A nanobody against a bacterial molybdopterin synthase sulfur carrier subunit

The binder covers a helical face of the molybdopterin synthase sulfur carrier subunit and the loops beside it, a surface where acidic and amide side chains mingle with small hydrophobic patches. All structures and outcomes here come from computation, and real binding may differ.

Target sequence: MDINLYATLRPIVGQKTIEVDLQPDANAQDLLDALVAKYPSMQEELLDEQMRLLPHMKMFINGREVVYLEEKFDYILKSTDTIDIFPPVGGG

Starting nanobody: DVQLVESGGGLVQAGGSLGLSCAASGTLSKNYRMGWYRQAPGKQREMVATSLRTGYTIYADSAKGRFTISRDNAKNTVYLQMNSLKPEDTAVYYCNYVDYLSDGGSYDYWGQGTQVTVSS

Backbone model:
Amino acid sequence: MDINLYATLRPIVGQKTIEVDLQPDANAQDLLDALVAKYPSMQEELLDEQMRLLPHMKMFINGREVVYLEEKFDYILKSTDTIDIFPPVGGG
Amino acid sequence: DVQLVESGGGLVQAGGSLGLSCAASGTLSKNYRMGWYRQAPGKQREMVATSLRTGYTIYADSAKGRFTISRDNAKNTVYLQMNSLKPEDTAVYYCNYVDYLSDGGSYDYWGQGTQVTVSS
């Protein structure tokens, strides 16, 4: 599963796009868990202490922000999905 | 509600091994993680090992190479194998269960704790 990272997240991993391995039926939260397991230094920038997405971080699945999906973080990922993660705009 | 039953604590000599287990029961969600924390006297509770739903594991630096977390999803049970134990590992070990809410929040449950004492 390929993940597109933006802004301050890119220096942490050294590239625009990263790949994580996910089980079949993995959901949006499982992707966040796998990302931090692969890149532990990203946790402080991306997730709170309970490993949930920080309120100011935006995660998009196929151009729609995850919090606006009916399933929200329970959304089951498809191999063809496009994932984008944005930190806050404007100076943070 | 979630109930956690820990077992396996006790007294062991330095260099020895000890296995902990924690079984979760009750109203379990489909999306949860389990892990182990510990608290030594006069110290803050610290993460020891976490087993993620994806099968990834996260270890504290103090546990790497000596401790192994594993998970039996059919039994909703997490295990901590502790090898090469040191007196510094003496603490109350707590099982932790974290329920992932669909909206991005979480709710966590803690066991009563099990004492691990490592004598020199």

Numbering is sequential along each chain, with no antibody scheme. Substituted residues always belong to the binder, and their contact partners to the target. Each trial is compared with the template, the best design so far.

The first trial, p.Arg33Tyr/p.Ser106Phe, is predicted to be detrimental. In the template, Arg33 of CDR1 hydrogen-bonds to the target's Gln50 backbone and lies against Met51, while Ser106 of CDR3 touches Arg52. The variant has no reliable pose, perhaps because rigid rings fit poorly along this loop.

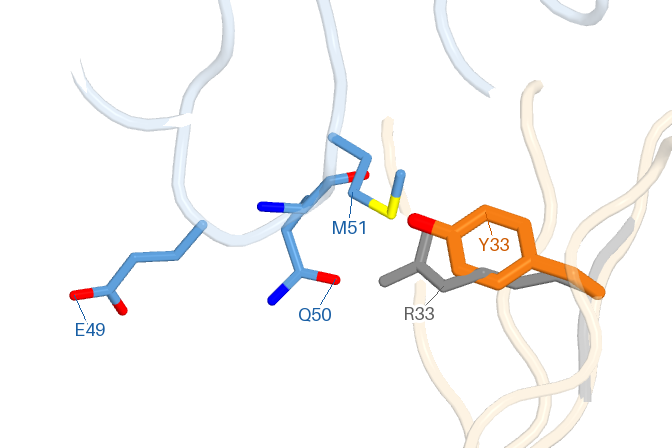
The p.Arg33Tyr site near target Gln50 and Met51, overlaid on the template's pose, with the old side chain gray, the new orange and the target blue. Each close-up shows one of several predicted models, with close polar atoms joined by dashes; the text follows the consensus of the predictions, so the two can differ.

In the model, p.Arg33Tyr/p.Arg53Pro makes the binder bind worse. Besides replacing Arg33, it removes the salt bridge from Arg53 of CDR2 to the target's Asp30, which proline cannot form. The variant's placement is uncertain, and the starting design remains the template.

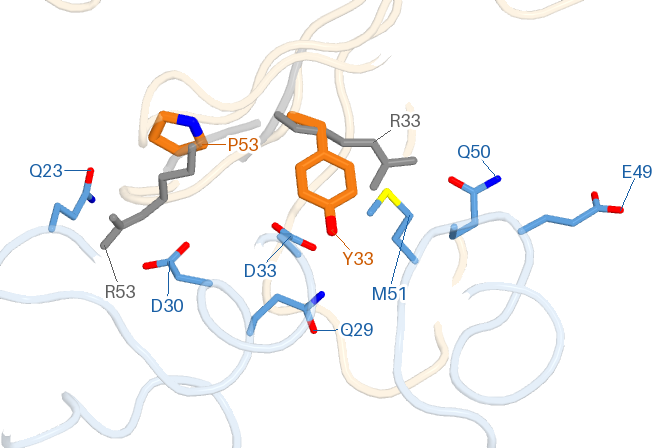
The p.Arg33Tyr/p.Arg53Pro sites, overlaid on the template's pose, near target Asp30, Gln50 and Met51.

The forecast for p.Thr54Met/p.Ser106Ala/p.Asp108Glu is an improvement. Thr54 rests on the target's Asp30; the longer Met54 also reaches Gln23 and Ala26, and its backbone hydrogen-bonds to Gln23. Ala106 adds Gln50 to its Arg52 contact, while Glu108, like the aspartate, only grazes Gln50. The broader packing may outweigh the loss of a hydrogen bond from binder Tyr100 to target Asp33. All three substitutions enter the template.

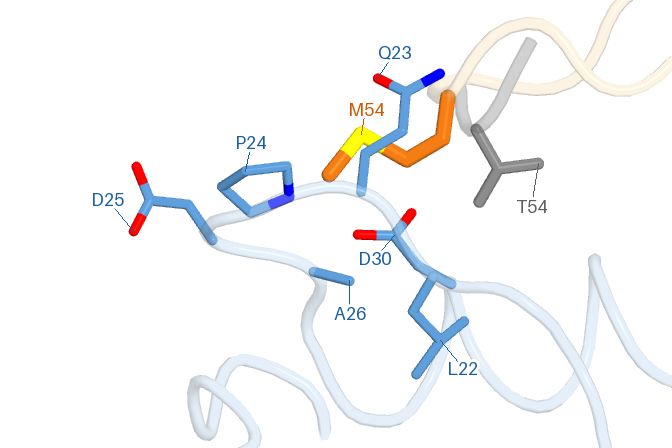
The p.Thr54Met site with target Gln23, Ala26 and Asp30.

For p.Arg53Gln/p.Asp103Asn, predicted affinity declines sharply, and no dependable pose emerges. Glutamine can hydrogen-bond but lacks the charge that pairs Arg53 with the target's Asp30. Since Asp103 only brushes Lys72 and Phe73, the missing salt bridge is the likelier cause.

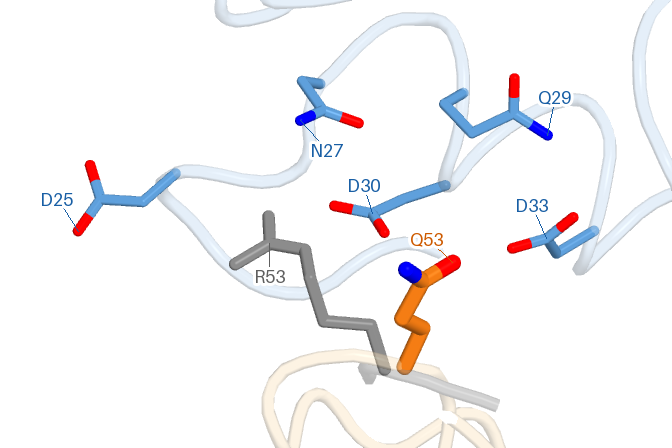
The p.Arg53Gln site with target Gln29, Asp30 and Asp33.

The p.Val98Ala/p.Tyr100Ile/p.Ser102Arg variant is judged highly detrimental to predicted binding. Val98 hardly meets the target, but Tyr100 lies against Gln29 and Arg52, and Ser102 pairs backbone to backbone with Phe73 while touching Asp74. Losing the ring or crowding that pairing could explain why the model cannot place the variant.

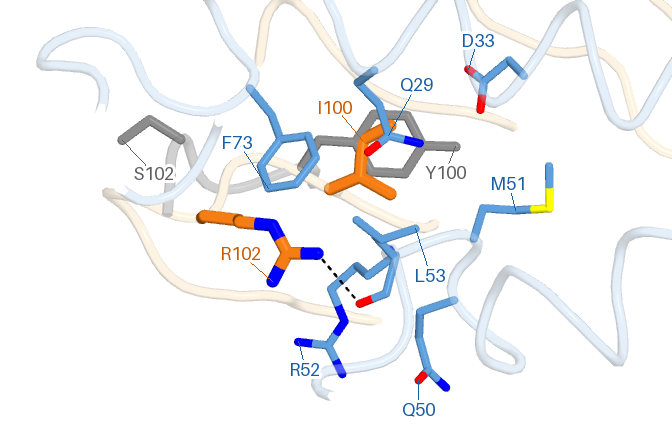
The p.Tyr100Ile/p.Ser102Arg sites with target Gln29, Arg52 and Phe73.

With p.Asn31His/p.Tyr100Thr/p.Gly104Glu, the binder is expected to bind far worse. Asn31 hydrogen-bonds to the target's Asp74, and Gly104 skirts Arg52 and Phe73. Histidine alters the bonding geometry, threonine offers less surface than tyrosine, and glutamate restricts the loop. With no trustworthy pose, their effects cannot be separated.

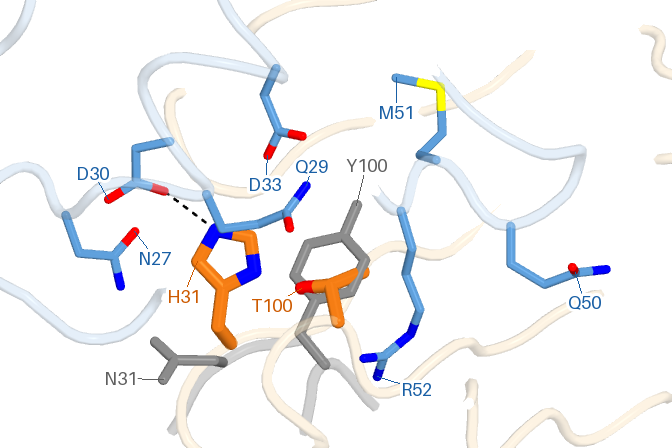
The p.Asn31His/p.Tyr100Thr sites with target Asn27, Gln29 and Arg52.

The prediction for p.Arg33Gln/p.Asp103Lys/p.Gly104Arg is a large setback, with the pose unresolved. Glutamine may be too short to replace Arg33 at the target's Gln50 backbone. The other substitutions put positive charge near the target's Arg52 and Lys72, where repulsion is plausible.

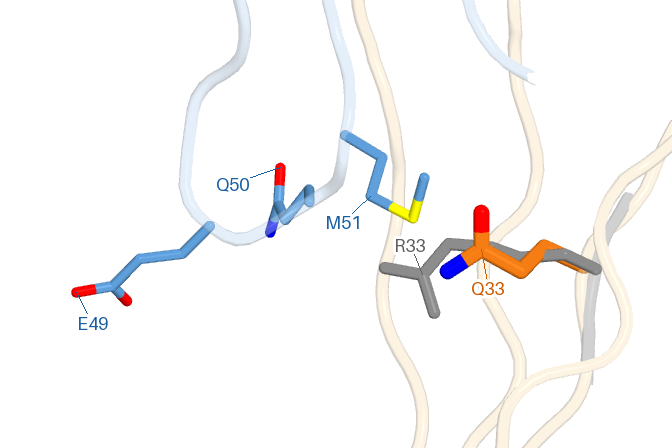
The p.Arg33Gln site, overlaid on the template's pose, near target Glu49, Gln50 and Met51.

For p.Tyr56Asp/p.Ile58Thr, computed affinity falls steeply. In CDR2, Tyr56 hydrogen-bonds to the target's Asp21 backbone and covers Ala34 and Ala37, while Ile58 touches Met51. The variant finds no secure position, possibly because a carboxylate suits this acidic helix poorly and threonine is less hydrophobic than isoleucine.

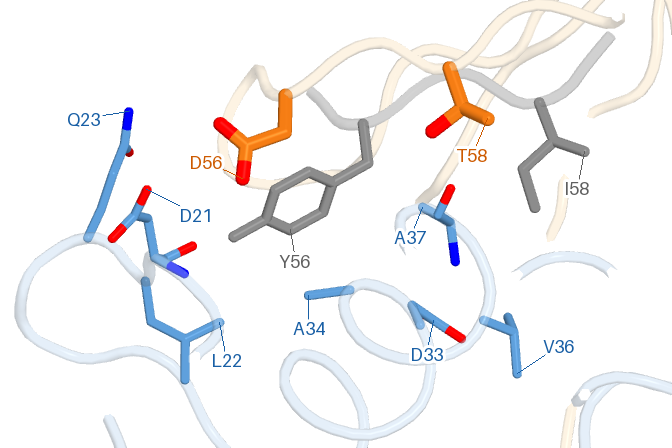
The p.Tyr56Asp/p.Ile58Thr sites with target Asp21, Asp33, Ala34 and Ala37.

The modelled verdict on p.Ile58Val/p.Asp103Ala is strongly detrimental. Valine trims a carbon from the side chain touching the target's Met51, and alanine removes a peripheral charge. The template's contacts do not readily explain why such modest changes leave no credible pose.

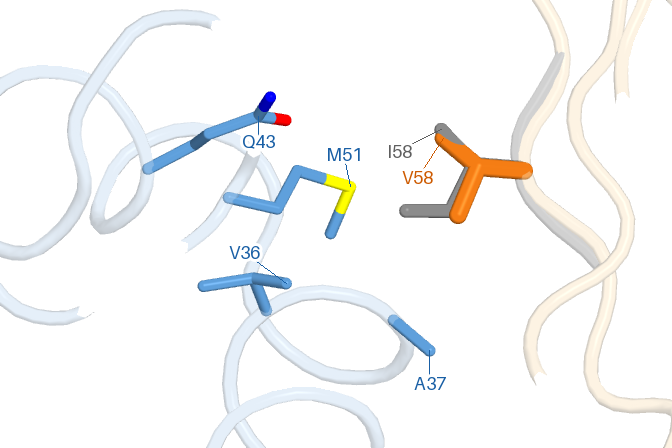
The p.Ile58Val site, overlaid on the template's pose, near target Val36, Ala37 and Met51.

The p.Tyr100Ser/p.Ser102Arg pair is predicted to make binding far worse. Serine cannot span the target's Gln29 and Arg52 as the ring does, and arginine again adds bulk beside the backbone pairing with Phe73. Either could account for the undefined pose.

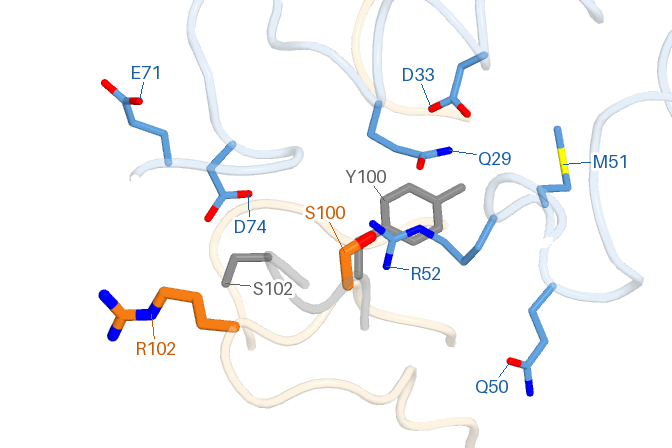
The p.Tyr100Ser/p.Ser102Arg sites, overlaid on the template's pose, near target Gln29, Arg52 and Asp74.

For p.Tyr56Arg/p.Tyr100Gln/p.Gly105Trp, the model projects a major setback and settles on no pose. The tyrosines facing the target's Ala34 and Ala37, and its Gln29 and Arg52, give way to flexible polar chains. Tryptophan may also crowd the spot where the Gly105 backbone hydrogen-bonds to Arg52.

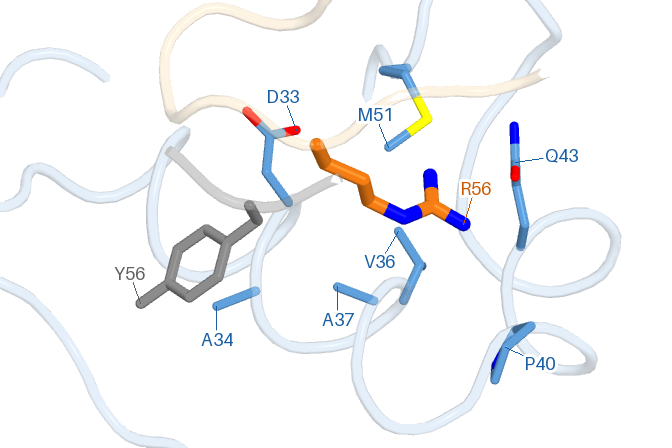
The p.Tyr56Arg site with target Asp33, Ala34 and Ala37.

With p.Arg33Ile/p.Tyr56Lys, expected affinity drops heavily and the placement is unreliable. The isoleucine side chain cannot hydrogen-bond to the target's Gln50 backbone. Lysine might seem suited to an acidic helix, but the alanines beneath position 56 offer its charge no partner.

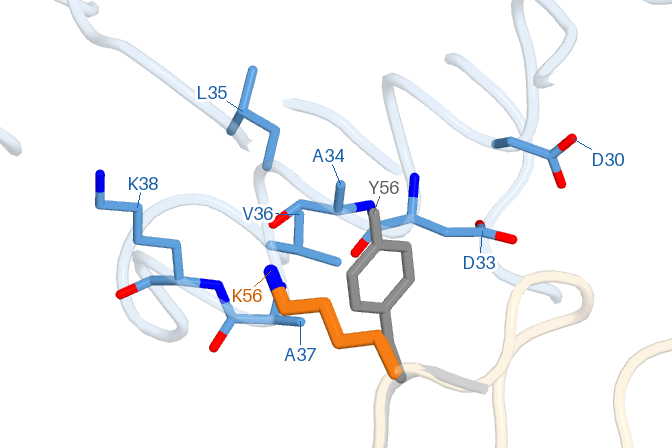
The p.Tyr56Lys site, overlaid on the template's pose, near target Asp33, Ala34 and Ala37.

The p.Thr57Val/p.Gly105Tyr variant is computed to be very detrimental, with no convincing pose. Thr57 has no lasting target contact, so suspicion falls on Gly105. Glycine permits backbone angles that other residues resist, and its hydrogen bond to the target's Arg52 may depend on them.

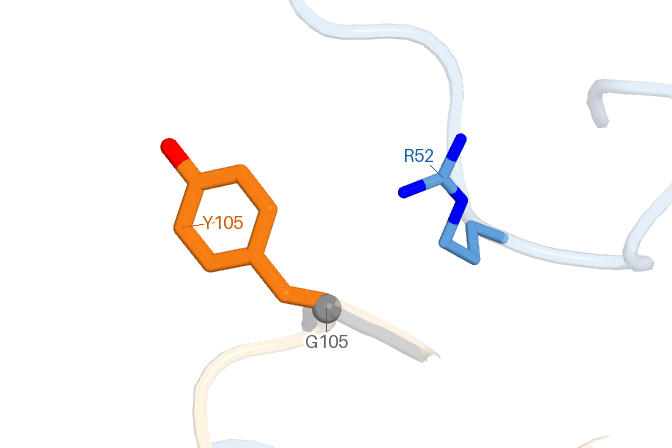
The p.Gly105Tyr site with target Arg52.

In the model, p.Leu52Phe/p.Ile58Leu makes the binder bind far better. Phe52 keeps the leucine's contacts with the target's Asp33 and Met51 and extends to Val36, while position 58 moves from Met51 to Pro40. Binder Thr50 now touches Met51, and Tyr56 meets Asp33. Fuller coverage of this hydrophobic patch probably explains the gain, and both substitutions join the template.

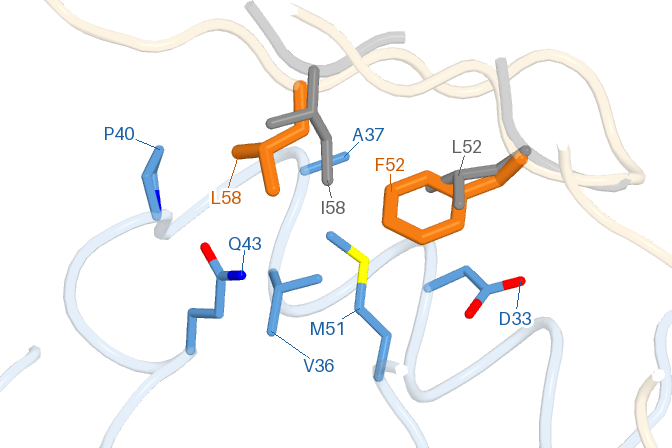
The p.Leu52Phe/p.Ile58Leu sites with target Val36, Pro40 and Met51.

The predicted result for p.Tyr56Asn/p.Asp99Glu is an improvement. The small, neutral Asn56 stays on the target's Ala34 and Ala37 but gives up the Asp21 hydrogen bond and the Asp33 contact. Position 99 makes no persistent contact in either form, so the contacts leave the gain unexplained. Both substitutions are carried forward.

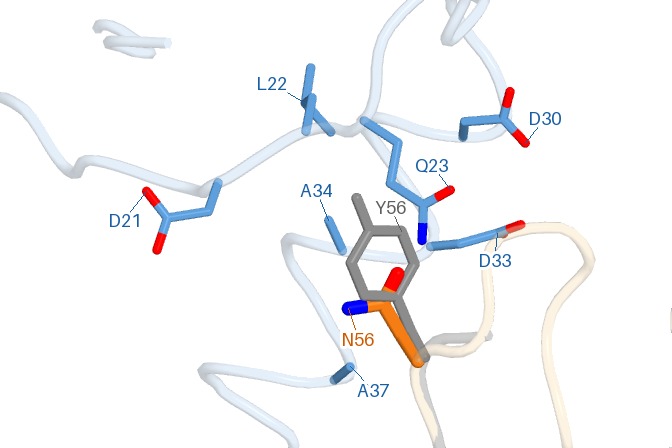
The p.Tyr56Asn site with target Asp21, Asp33, Ala34 and Ala37.

For p.Phe52Tyr/p.Leu58Ile, modelled affinity declines greatly, and the pose becomes uncertain. Tyrosine adds a hydroxyl to the ring that sits on the target's Asp33, Val36 and Met51, where burying it may be costly. Isoleucine branches closer to the backbone and may not reach Pro40 as leucine does.

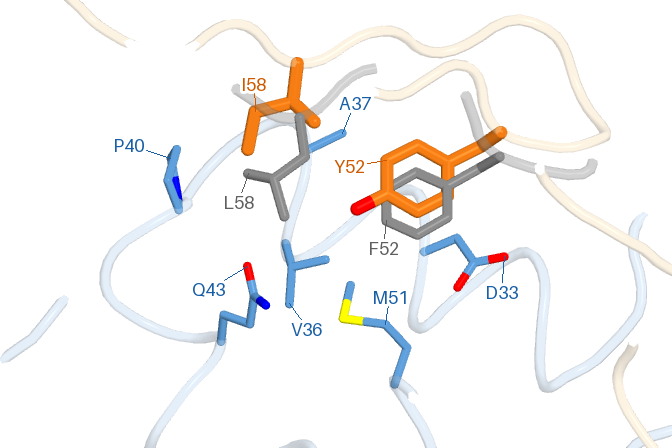
The p.Phe52Tyr/p.Leu58Ile sites with target Val36, Pro40 and Met51.

The p.Tyr100Ile/p.Gly105Asp variant is predicted to be severely detrimental. Ile100 keeps the target's Gln29 but loses Arg52, and Asp105, despite its complementary charge, scarcely reaches that arginine. The backbone hydrogen bonds to Arg52 from binder positions 101 and 105 disappear, as does the packing of Thr50 on Met51. Loop shape appears to matter more here than charge.

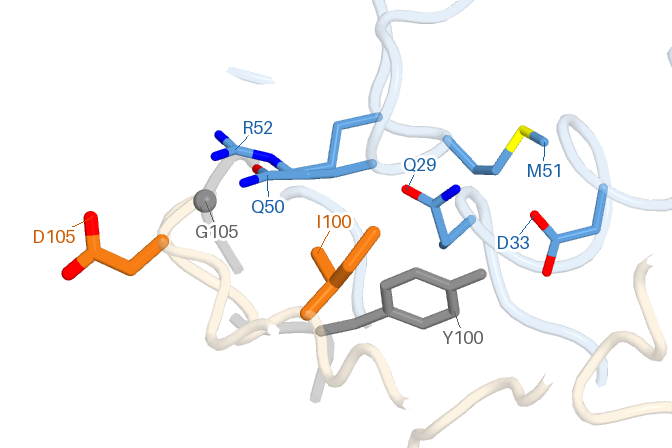
The p.Tyr100Ile/p.Gly105Asp sites with target Gln29 and Arg52.

With p.Tyr100Ile/p.Gly104Ser, the binder is expected to bind worse. Ile100 retains both Gln29 and Arg52 of the target, and Ser104, unlike the loosely touching glycine, packs against Phe73 and bonds to Arg52 through its backbone. Binder Tyr37 gains a hydrogen bond to the Glu49 backbone, and Leu58 meets Gln43. These additions apparently fail to repay the lost bonds from Leu101 and Gly105 to Arg52 and the lost contact of Thr50 with Met51.

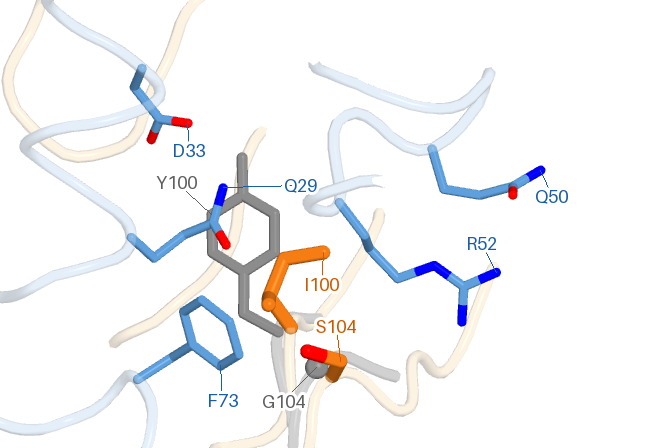
The p.Tyr100Ile/p.Gly104Ser sites with target Gln29, Arg52 and Phe73.

The best design overall carries p.Leu52Phe/p.Thr54Met/p.Tyr56Asn/p.Ile58Leu/p.Asp99Glu/p.Ser106Ala/p.Asp108Glu. It is predicted to bind far better than the starting nanobody, with a confidently modelled interface in which Glu108 hydrogen-bonds to the target's Gln50.

Final nanobody: DVQLVESGGGLVQAGGSLGLSCAASGTLSKNYRMGWYRQAPGKQREMVATSFRMGNTLYADSAKGRFTISRDNAKNTVYLQMNSLKPEDTAVYYCNYVEYLSDGGAYEYWGQGTQVTVSS

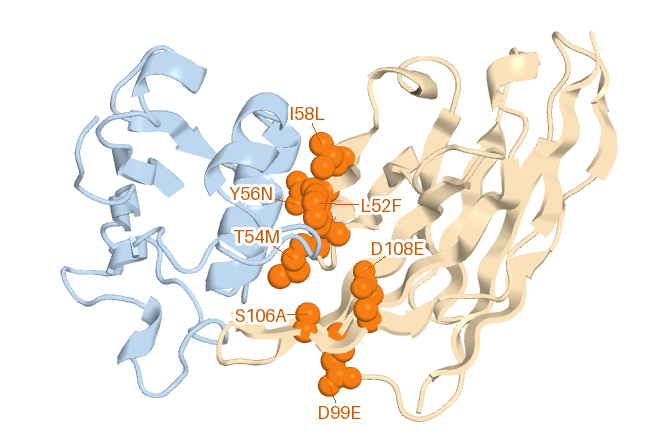
The final complex, with the target pale blue, the binder pale orange and side chains that differ from the start as orange spheres.

The predictions favor a binder whose CDR2 covers the target's helical face with hydrophobic side chains: Phe52 on Val36 and Met51, Leu58 on Pro40, and Met54 on Ala26 and Asp30. Neutral Asn56 suffices over the target's Ala34 and Ala37. Two binder arginines appear to anchor the interface, Arg53 pairing with Asp30 and Arg33 bonding to the Gln50 backbone. In CDR3, the favored arrangement keeps aromatic Tyr100 against Gln29 and Arg52, small residues at 102 and 106, and glycines at 104 and 105, with backbone hydrogen bonds to the target's Arg52 and Phe73.

The predictions disfavor variants that replace either arginine or Tyr100, put charge at 56, add a hydroxyl to Phe52, shorten residue 58 or enlarge the CDR3 glycines. Because every trial combines substitutions, each preference at a single position remains an inference.